# Mutating a nanobody against NADPH-dependent 7-cyano-7-deazaguanine reductase

The nanobody covered a patch of strands, loops and a helix end on NADPH-dependent 7-cyano-7-deazaguanine reductase from unclassified Elusimicrobiota. All structures and binding effects described here were computed, and none was measured.

Target sequence: MTNDEKSKLSRKGLDVRLPEMDVFPNLFPGYRVTLSVPEYTSLCPKTGQPDFGTLTLAYVPGRWCVELKSFKLYIHAYRNVGISYENAVNRVLRDFVRACRPKWACLKGEFTPRGGIRSVVEAESGRRPKGFTRRSEVL

Starting nanobody: QVQLVESGGGLVQAEGSLRLSCLVSGDIPELYSMGWYRQAPGKQREFVARIYPDGYTNYADSVRGRFTISKDNSKKTLYLQMGSLQPEDTAVYYCRLRSFKDYWGQGTQVTVSS

The two are predicted to dock like this:
Amino acid sequence: MTNDEKSKLSRKGLDVRLPEMDVFPNLFPGYRVTLSVPEYTSLCPKTGQPDFGTLTLAYVPGRWCVELKSFKLYIHAYRNVGISYENAVNRVLRDFVRACRPKWACLKGEFTPRGGIRSVVEAESGRRPKGFTRRSEVL
Amino acid sequence: QVQLVESGGGLVQAEGSLRLSCLVSGDIPELYSMGWYRQAPGKQREFVARIYPDGYTNYADSVRGRFTISKDNSKKTLYLQMGSLQPEDTAVYYCRLRSFKDYWGQGTQVTVSS
């Protein structure tokens, strides 16, 4: 693979046209929203084979909340996108922040193993809110 | 009833500029955002630019740095200043007003020749 081919591969999926996320007014302070996408699918940028994973988006709204149907359509569009796990998580977070302007947001992607390696990618935007601590799981 | 009427489309050579206008009339409900969308023949309608009531803007990556969305509240008019136009910008451009429901204009044709 030439250097030019490696460069194009590293950027794959970042400029693909995707549906816009819509928003609606947030009327309350002091809460967090968690959206789980258990059946995320995109395409391996090298092979074109399907990649699978779970995306978990958590955010503290500012003025706007994301409209859920538009978020679903945005995420579903990735099934036709050749994109790395790293680029997918970072692009989803970037596009969400641009649309919604949350006070804080974090996106975690947990991907089905490929070649014996399981990937977890996390990205964060804004200041982590004080006082929002996830309790330990009850086992 | 809210009505949106686009104007300012036309034929322009590559690297040229155009300014689109969208006149809003009627009783405007609680405004979430206003924006521009475009649809080329045989393609899906795509987002171009959005402006929020507080003046914050967002752009599609394909037009970021070349297009500028703005509004004039006194004239009830939304603008799209399009610069460095390329043939791939050829489309029908639609104005959108987002509230609890969507309002769309009829569109204005932009054609960029090489």

Numbering runs sequentially along each chain rather than following an antibody scheme, and residues belong to the binder unless labelled as the target's. Each round mutated the incumbent, the best design so far.

## 1. N58D

N58 in CDR2 rested against target R98. Predicted binding after N58D was far worse than the incumbent's. The aspartate still touched that arginine but formed no salt bridge, and the contacts did not explain the loss.

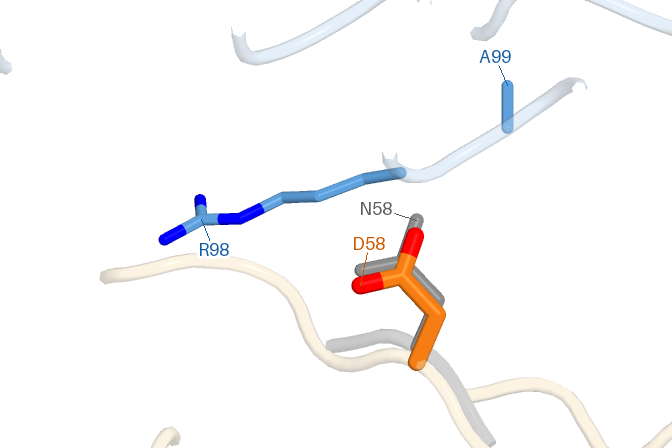
N58D beside target R98 and A99, with the old side chain gray, the new one orange and target residues blue. These views use one predicted model apiece and draw its polar contacts as dashes; only those that persist from model to model count as bonds in the text.

## 2. E30D+N58D+F100Y+D102S

E30 in CDR1 grazed target P25, N58 touched target R98, and F100 and D102 in CDR3 had no stable partners. According to the model, this set greatly decreased binding. No reliable pose emerged, and N58D alone may have accounted for the loss.

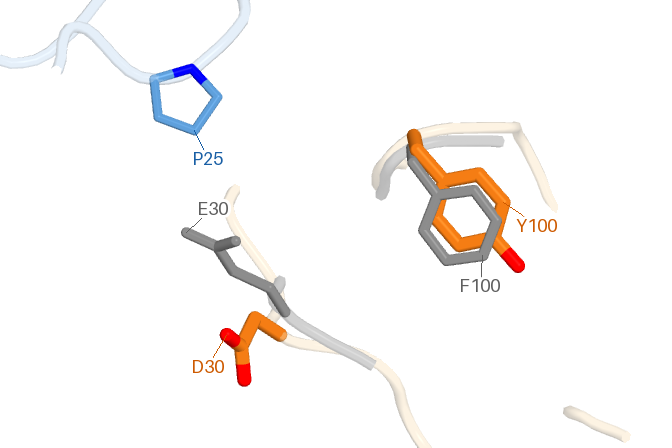
E30D and F100Y with target P25, overlaid on the incumbent's pose.

## 3. R96Q+R98Y

In CDR3, R96 formed salt bridges with target E20 and D22, while binder R98 brushed target D22, V23 and E67. The computed verdict was sharply reduced binding. The variant could not be placed with confidence, plausibly because two positive charges had been removed opposite an acidic loop.

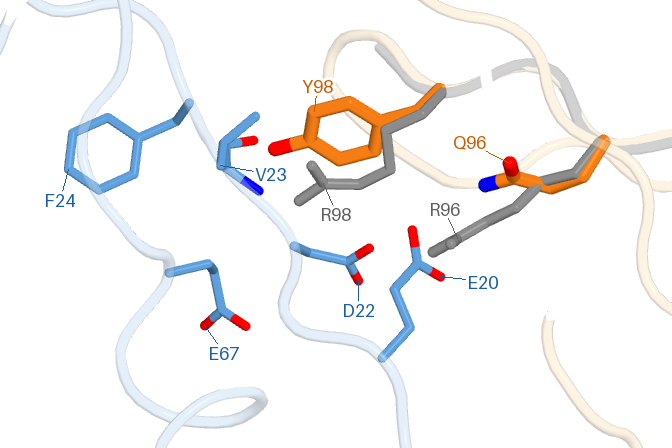
R96Q and R98Y near target E20, D22 and V23, overlaid on the incumbent's pose.

## 4. Y32R+Y52R+Y56H+R98Y

Y32 in CDR1 lay against target F24, P25 and W64. In CDR2, Y52 contacted target W64 and the A99 backbone, and Y56 contacted target R101 and the R98 backbone. Binder R98 made only light contacts.

The variant was predicted to bind more loosely than the incumbent. In a changed pose, R32 touched only target F24, and R52 hydrogen-bonded to the target M21 and A99 backbones. H56 and Y98 made marginal contacts. Losing aromatic packing on target W64 may have contributed.

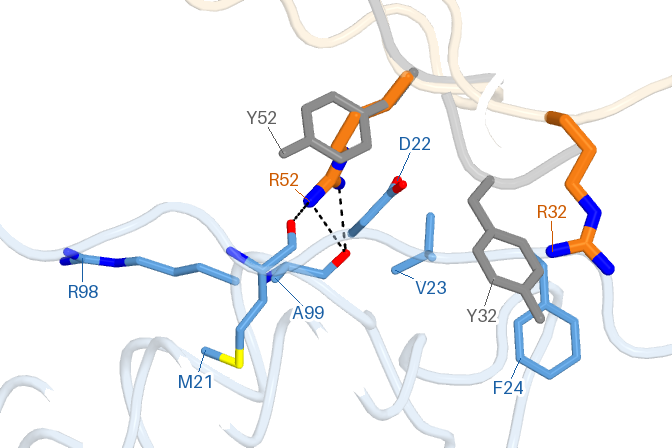
Y52R and Y32R near target M21, F24 and A99, with the incumbent overlaid on the new pose.

## 5. Y56W

Y56 packed against target R101 and hydrogen-bonded to the target R98 backbone. With Y56W, predicted affinity fell steeply. No dependable pose was found, suggesting that the bulkier indole, which lacks a hydroxyl, could not reproduce the tyrosine's fit.

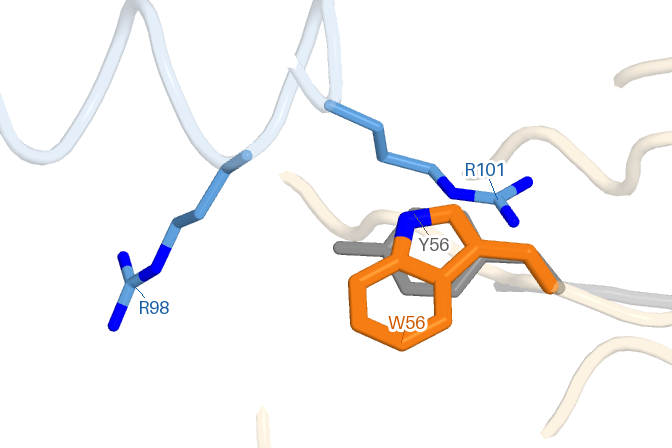
Y56W beside target R98 and R101.

## 6. P53R

P53 in CDR2 lightly touched target R63 and W64. Modelled binding after P53R was worse than the incumbent's. The new arginine found no lasting partner, although D54 gained a salt bridge with target R63. A long cation may have been ill suited to this arginine-rich edge.

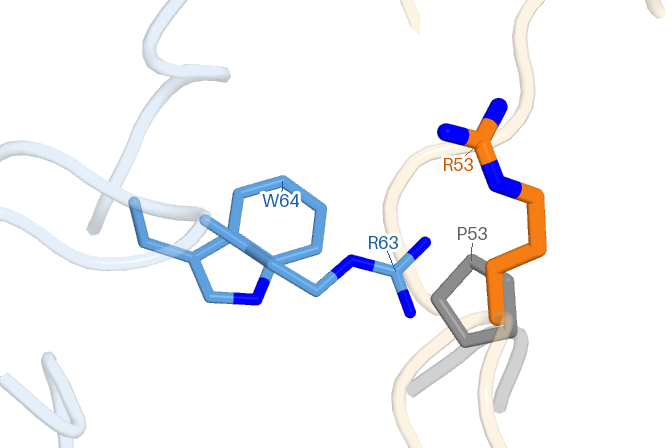
P53R beside target R63 and W64.

## 7. D54N

D54 in CDR2 formed a salt bridge with target R101. In the model, D54N greatly decreased binding. The pose became uncertain, and since asparagine is similar in size but neutral, the missing charge was the likely cause.

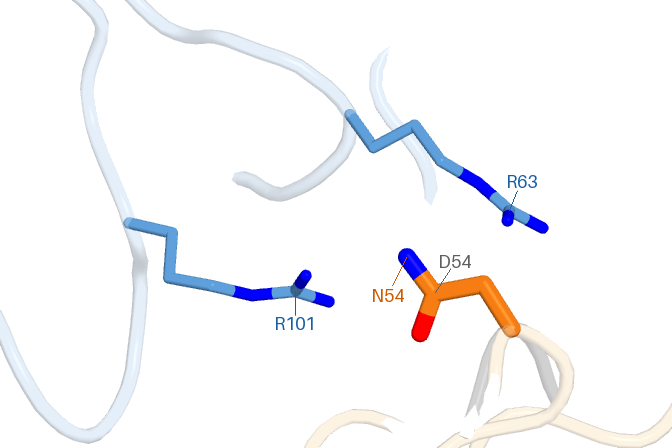
D54N near target R63 and R101, overlaid on the incumbent's pose.

## 8. L31F+Y32W+P53S+R98N

L31 in CDR1 grazed target W64, and Y32 covered target F24, P25 and W64. P53 and binder R98 touched the target only lightly. The predicted verdict was improved binding, and this variant became the incumbent.

F31 packed against target R63, N98 hydrogen-bonded to the target V23 backbone, and the unchanged S33 met target W64. W32 only skimmed that tryptophan, and S53 had no steady contact. The new contacts may have outweighed those lost, but no single mutation could be credited.

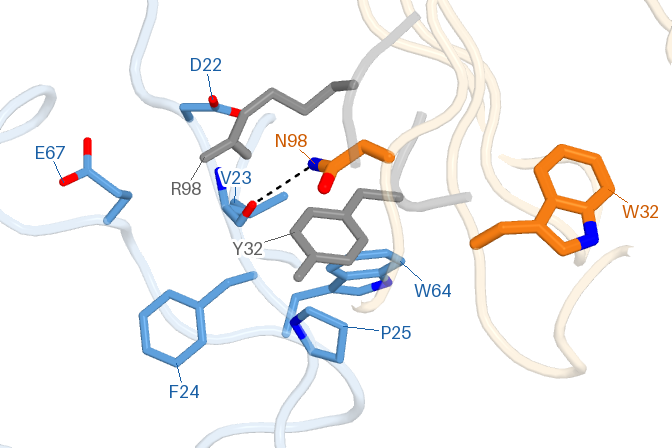
R98N and Y32W near target V23, F24, P25 and W64.

## 9. W32I

W32 made only glancing contact with target W64. The W32I variant was expected to bind far more loosely than the incumbent. No reliable pose remained. So light a contact did not explain this, although the large ring may have supported the binder's own loops.

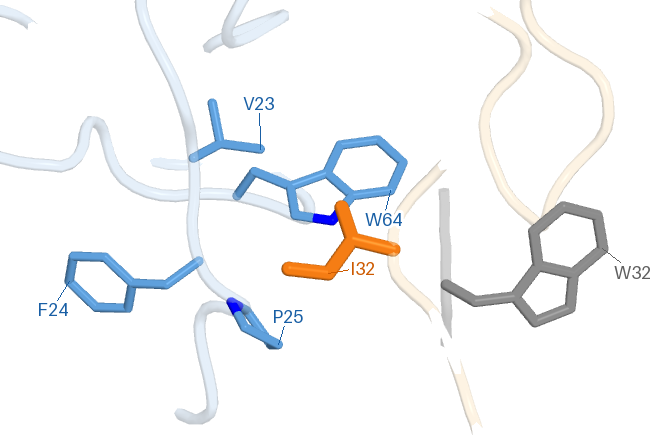
W32I near target F24, P25 and W64.

## 10. R50Q+Y52L+R96M+F100P

R50 in CDR2 paired with target E20 and D22, and R96 with target D22. Y52 contacted target W64, A99 and R101, while F100 now lay on target P25 and L27. With these mutations, computed affinity fell sharply. The binder moved to another surface, where Q50, L52 and M96 met target P50, R79 and F52, respectively. Removing charge pairs and rings together probably left little to hold the original site.

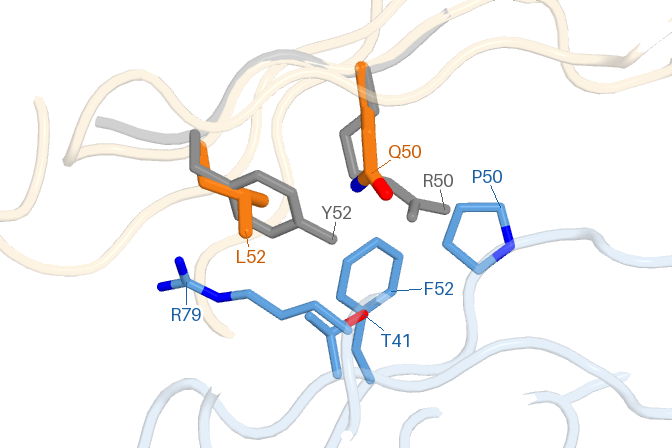
Y52L and R50Q near target P50, F52 and R79, with the incumbent overlaid on the new pose.

## 11. F31Y+S33V

In CDR1, F31 rested on target R63 and S33 on target W64. Predicted binding after F31Y+S33V was better than the incumbent's, and both mutations were kept. Y31 retained the packing and added a hydrogen bond to target R63, while V33 offered the target's indole a nonpolar surface. Either could have helped, as could a new salt bridge between R96 and target E20.

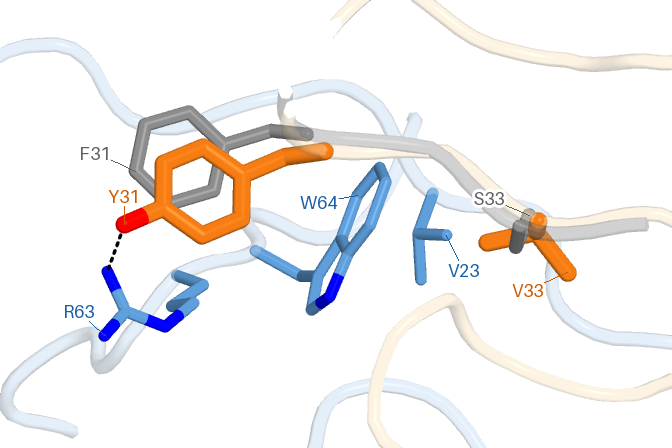
F31Y and S33V beside target R63 and W64.

## 12. R50L+Y56R

R50 formed a salt bridge with target E20, hydrogen-bonded to the target M21 backbone and touched target A99. Y56 lay against target R101. According to the model, the pair greatly decreased binding. No confident placement resulted. Leucine could not make the polar bonds, and R56 probably faced repulsion from the target's arginines.

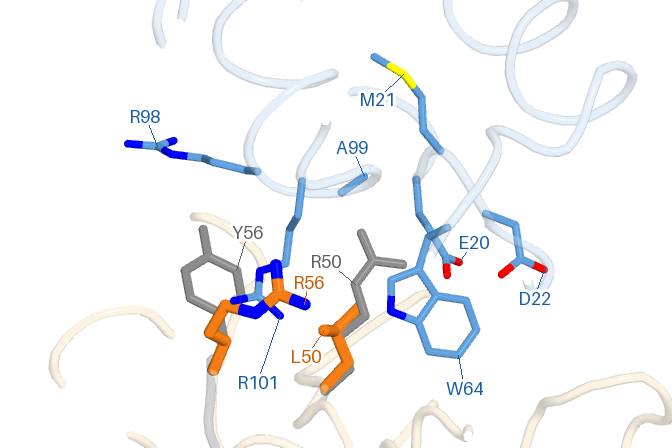
R50L and Y56R near target E20, M21, R98 and R101, overlaid on the incumbent's pose.

## 13. V33S

V33 packed against target W64. The computed verdict on V33S was reduced binding. Serine still touched the tryptophan, but the hydrogen bonds from Y31 to target R63 and from R50 to target M21 disappeared, as did the bridge from R96 to target E20. This reversion isolated valine's contribution, suggesting that its branched, nonpolar side chain helped seat the surrounding interface.

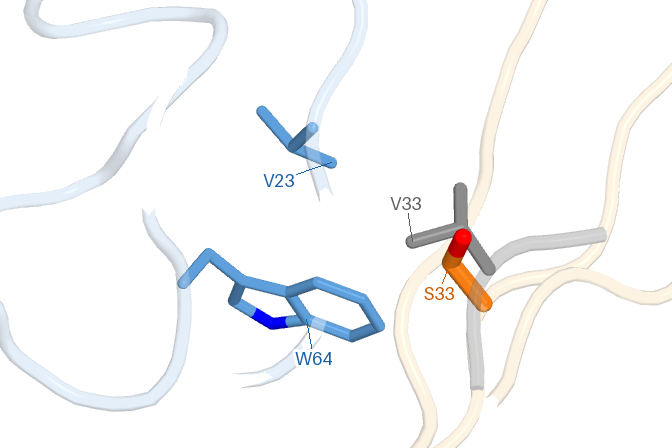
V33S beside target V23 and W64.

## 14. Y31W+R50G+Y52F+Y56K

Y31 hydrogen-bonded to target R63, R50 paired with target E20, Y52 hydrogen-bonded to the target A99 backbone, and Y56 rested on target R101. The variant was predicted to bind much more loosely than the incumbent. Its pose was unresolved. Three hydroxyls and a salt bridge had been removed at once, so their effects could not be separated.

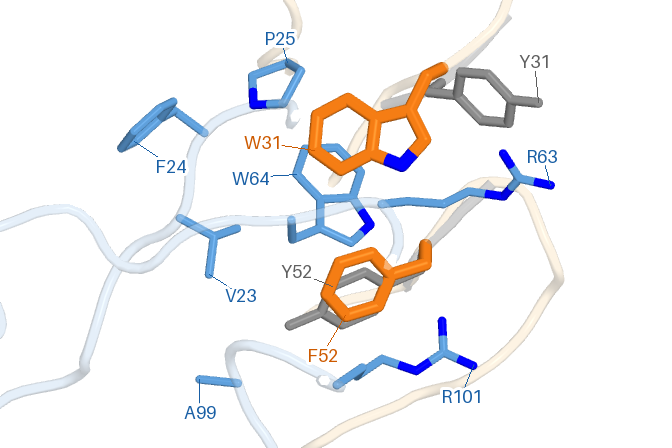
Y52F and Y31W near target R63, W64 and A99, overlaid on the incumbent's pose.

## 15. Y56I

Y56 presented its ring to target R101. With Y56I, modelled affinity fell. Isoleucine kept the contact but probably matched the flat guanidinium group less well. Together with Y56W, this suggested that tyrosine's particular shape and hydroxyl mattered more than hydrophobic bulk.

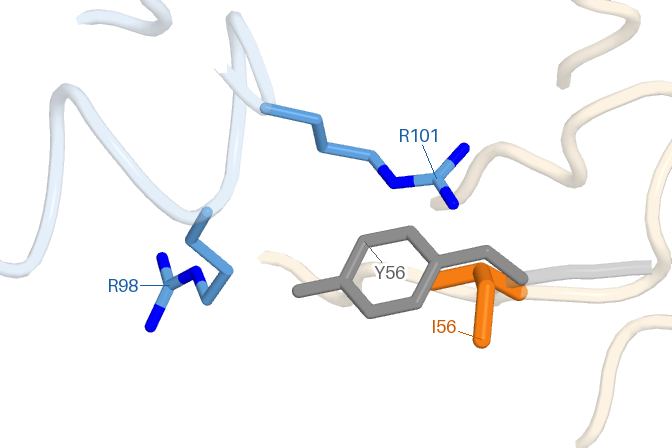
Y56I beside target R98 and R101.

## 16. N98Y

N98 in CDR3 hydrogen-bonded to target D22 and the V23 backbone. Predicted binding after N98Y was better than the incumbent's, and the mutation was carried forward. The ring packed against both residues, and Y31 extended its contacts to target P25 and W64. Broader packing apparently outweighed the lost hydrogen bonds. Tyrosine had also occupied this position in rounds 3 and 4, where the accompanying mutations or the different background may have masked its value.

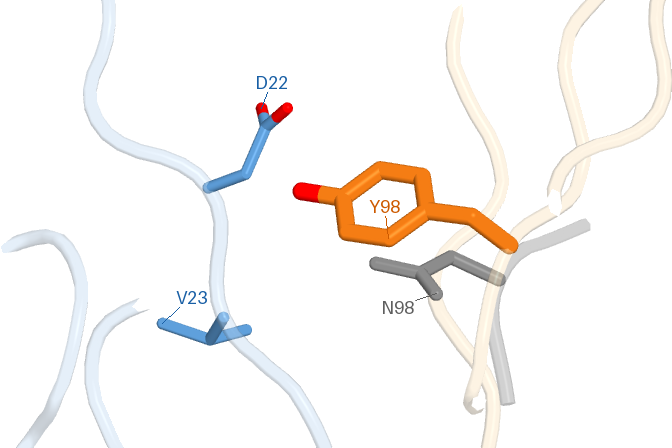
N98Y beside target D22 and V23.

## 17. D54E+R96I

D54 formed a salt bridge with target R101, and R96 with target D22. In the model, D54E+R96I strongly decreased binding. The longer E54 paired with target R63 instead, I96 had no stable contact, and Y56 lost its hydrogen bond to the target R98 backbone. Disrupting both original charge pairs was the likely cause, though neither mutation was tested alone.

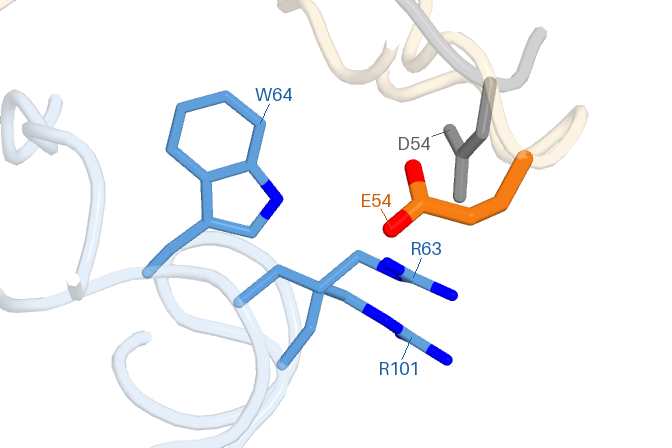
D54E near target R63, W64 and R101.

## 18. Y52L+D54T

Y52 packed against target W64 and hydrogen-bonded to the target A99 backbone, while D54 paired with target R101. The predicted verdict was greatly reduced binding. No trustworthy pose was obtained. As with D54N, the lost charge may have sufficed, and leucine also lacked the tyrosine's ring and hydroxyl.

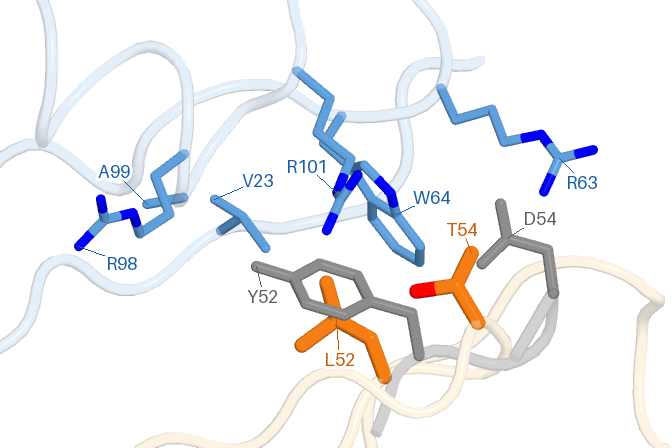
Y52L and D54T near target W64, A99 and R101.

## The best design and what the target favors

The round 16 design was the best overall and was predicted to bind far better than the start, with a confidently modelled interface. It differed from the start by L31Y+Y32W+S33V+P53S+R98Y.

Final nanobody: QVQLVESGGGLVQAEGSLRLSCLVSGDIPEYWVMGWYRQAPGKQREFVARIYSDGYTNYADSVRGRFTISKDNSKKTLYLQMGSLQPEDTAVYYCRLYSFKDYWGQGTQVTVSS

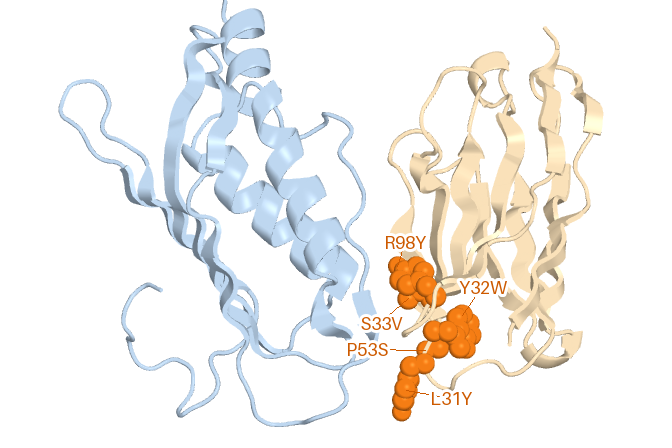
The final complex, with the target pale blue, the binder pale orange and side chains differing from the start as orange spheres.

The predictions favored charge pairs on either side of a nonpolar patch. Arginines at binder positions 50 and 96 met target E20 and D22, although both were replaced only alongside other mutations. Aspartate at 54 met target R101, and even its closest neutral substitute fared badly.

Around target W64, the models favored valine at 33 and tyrosines at 31 and 52, whose hydroxyls could reach target R63 and the A99 backbone. Tyrosine also suited position 56, against target R101, and position 98, against target D22 and V23. F100 covered target F24, P25 and L27.

The predictions argued against neutralizing the charge pairs, replacing W32 with isoleucine, or putting serine at 33, arginine at 53, tryptophan or isoleucine at 56, or aspartate at 58. A nearby opposite charge on the target was not enough to make a charged substitution favorable.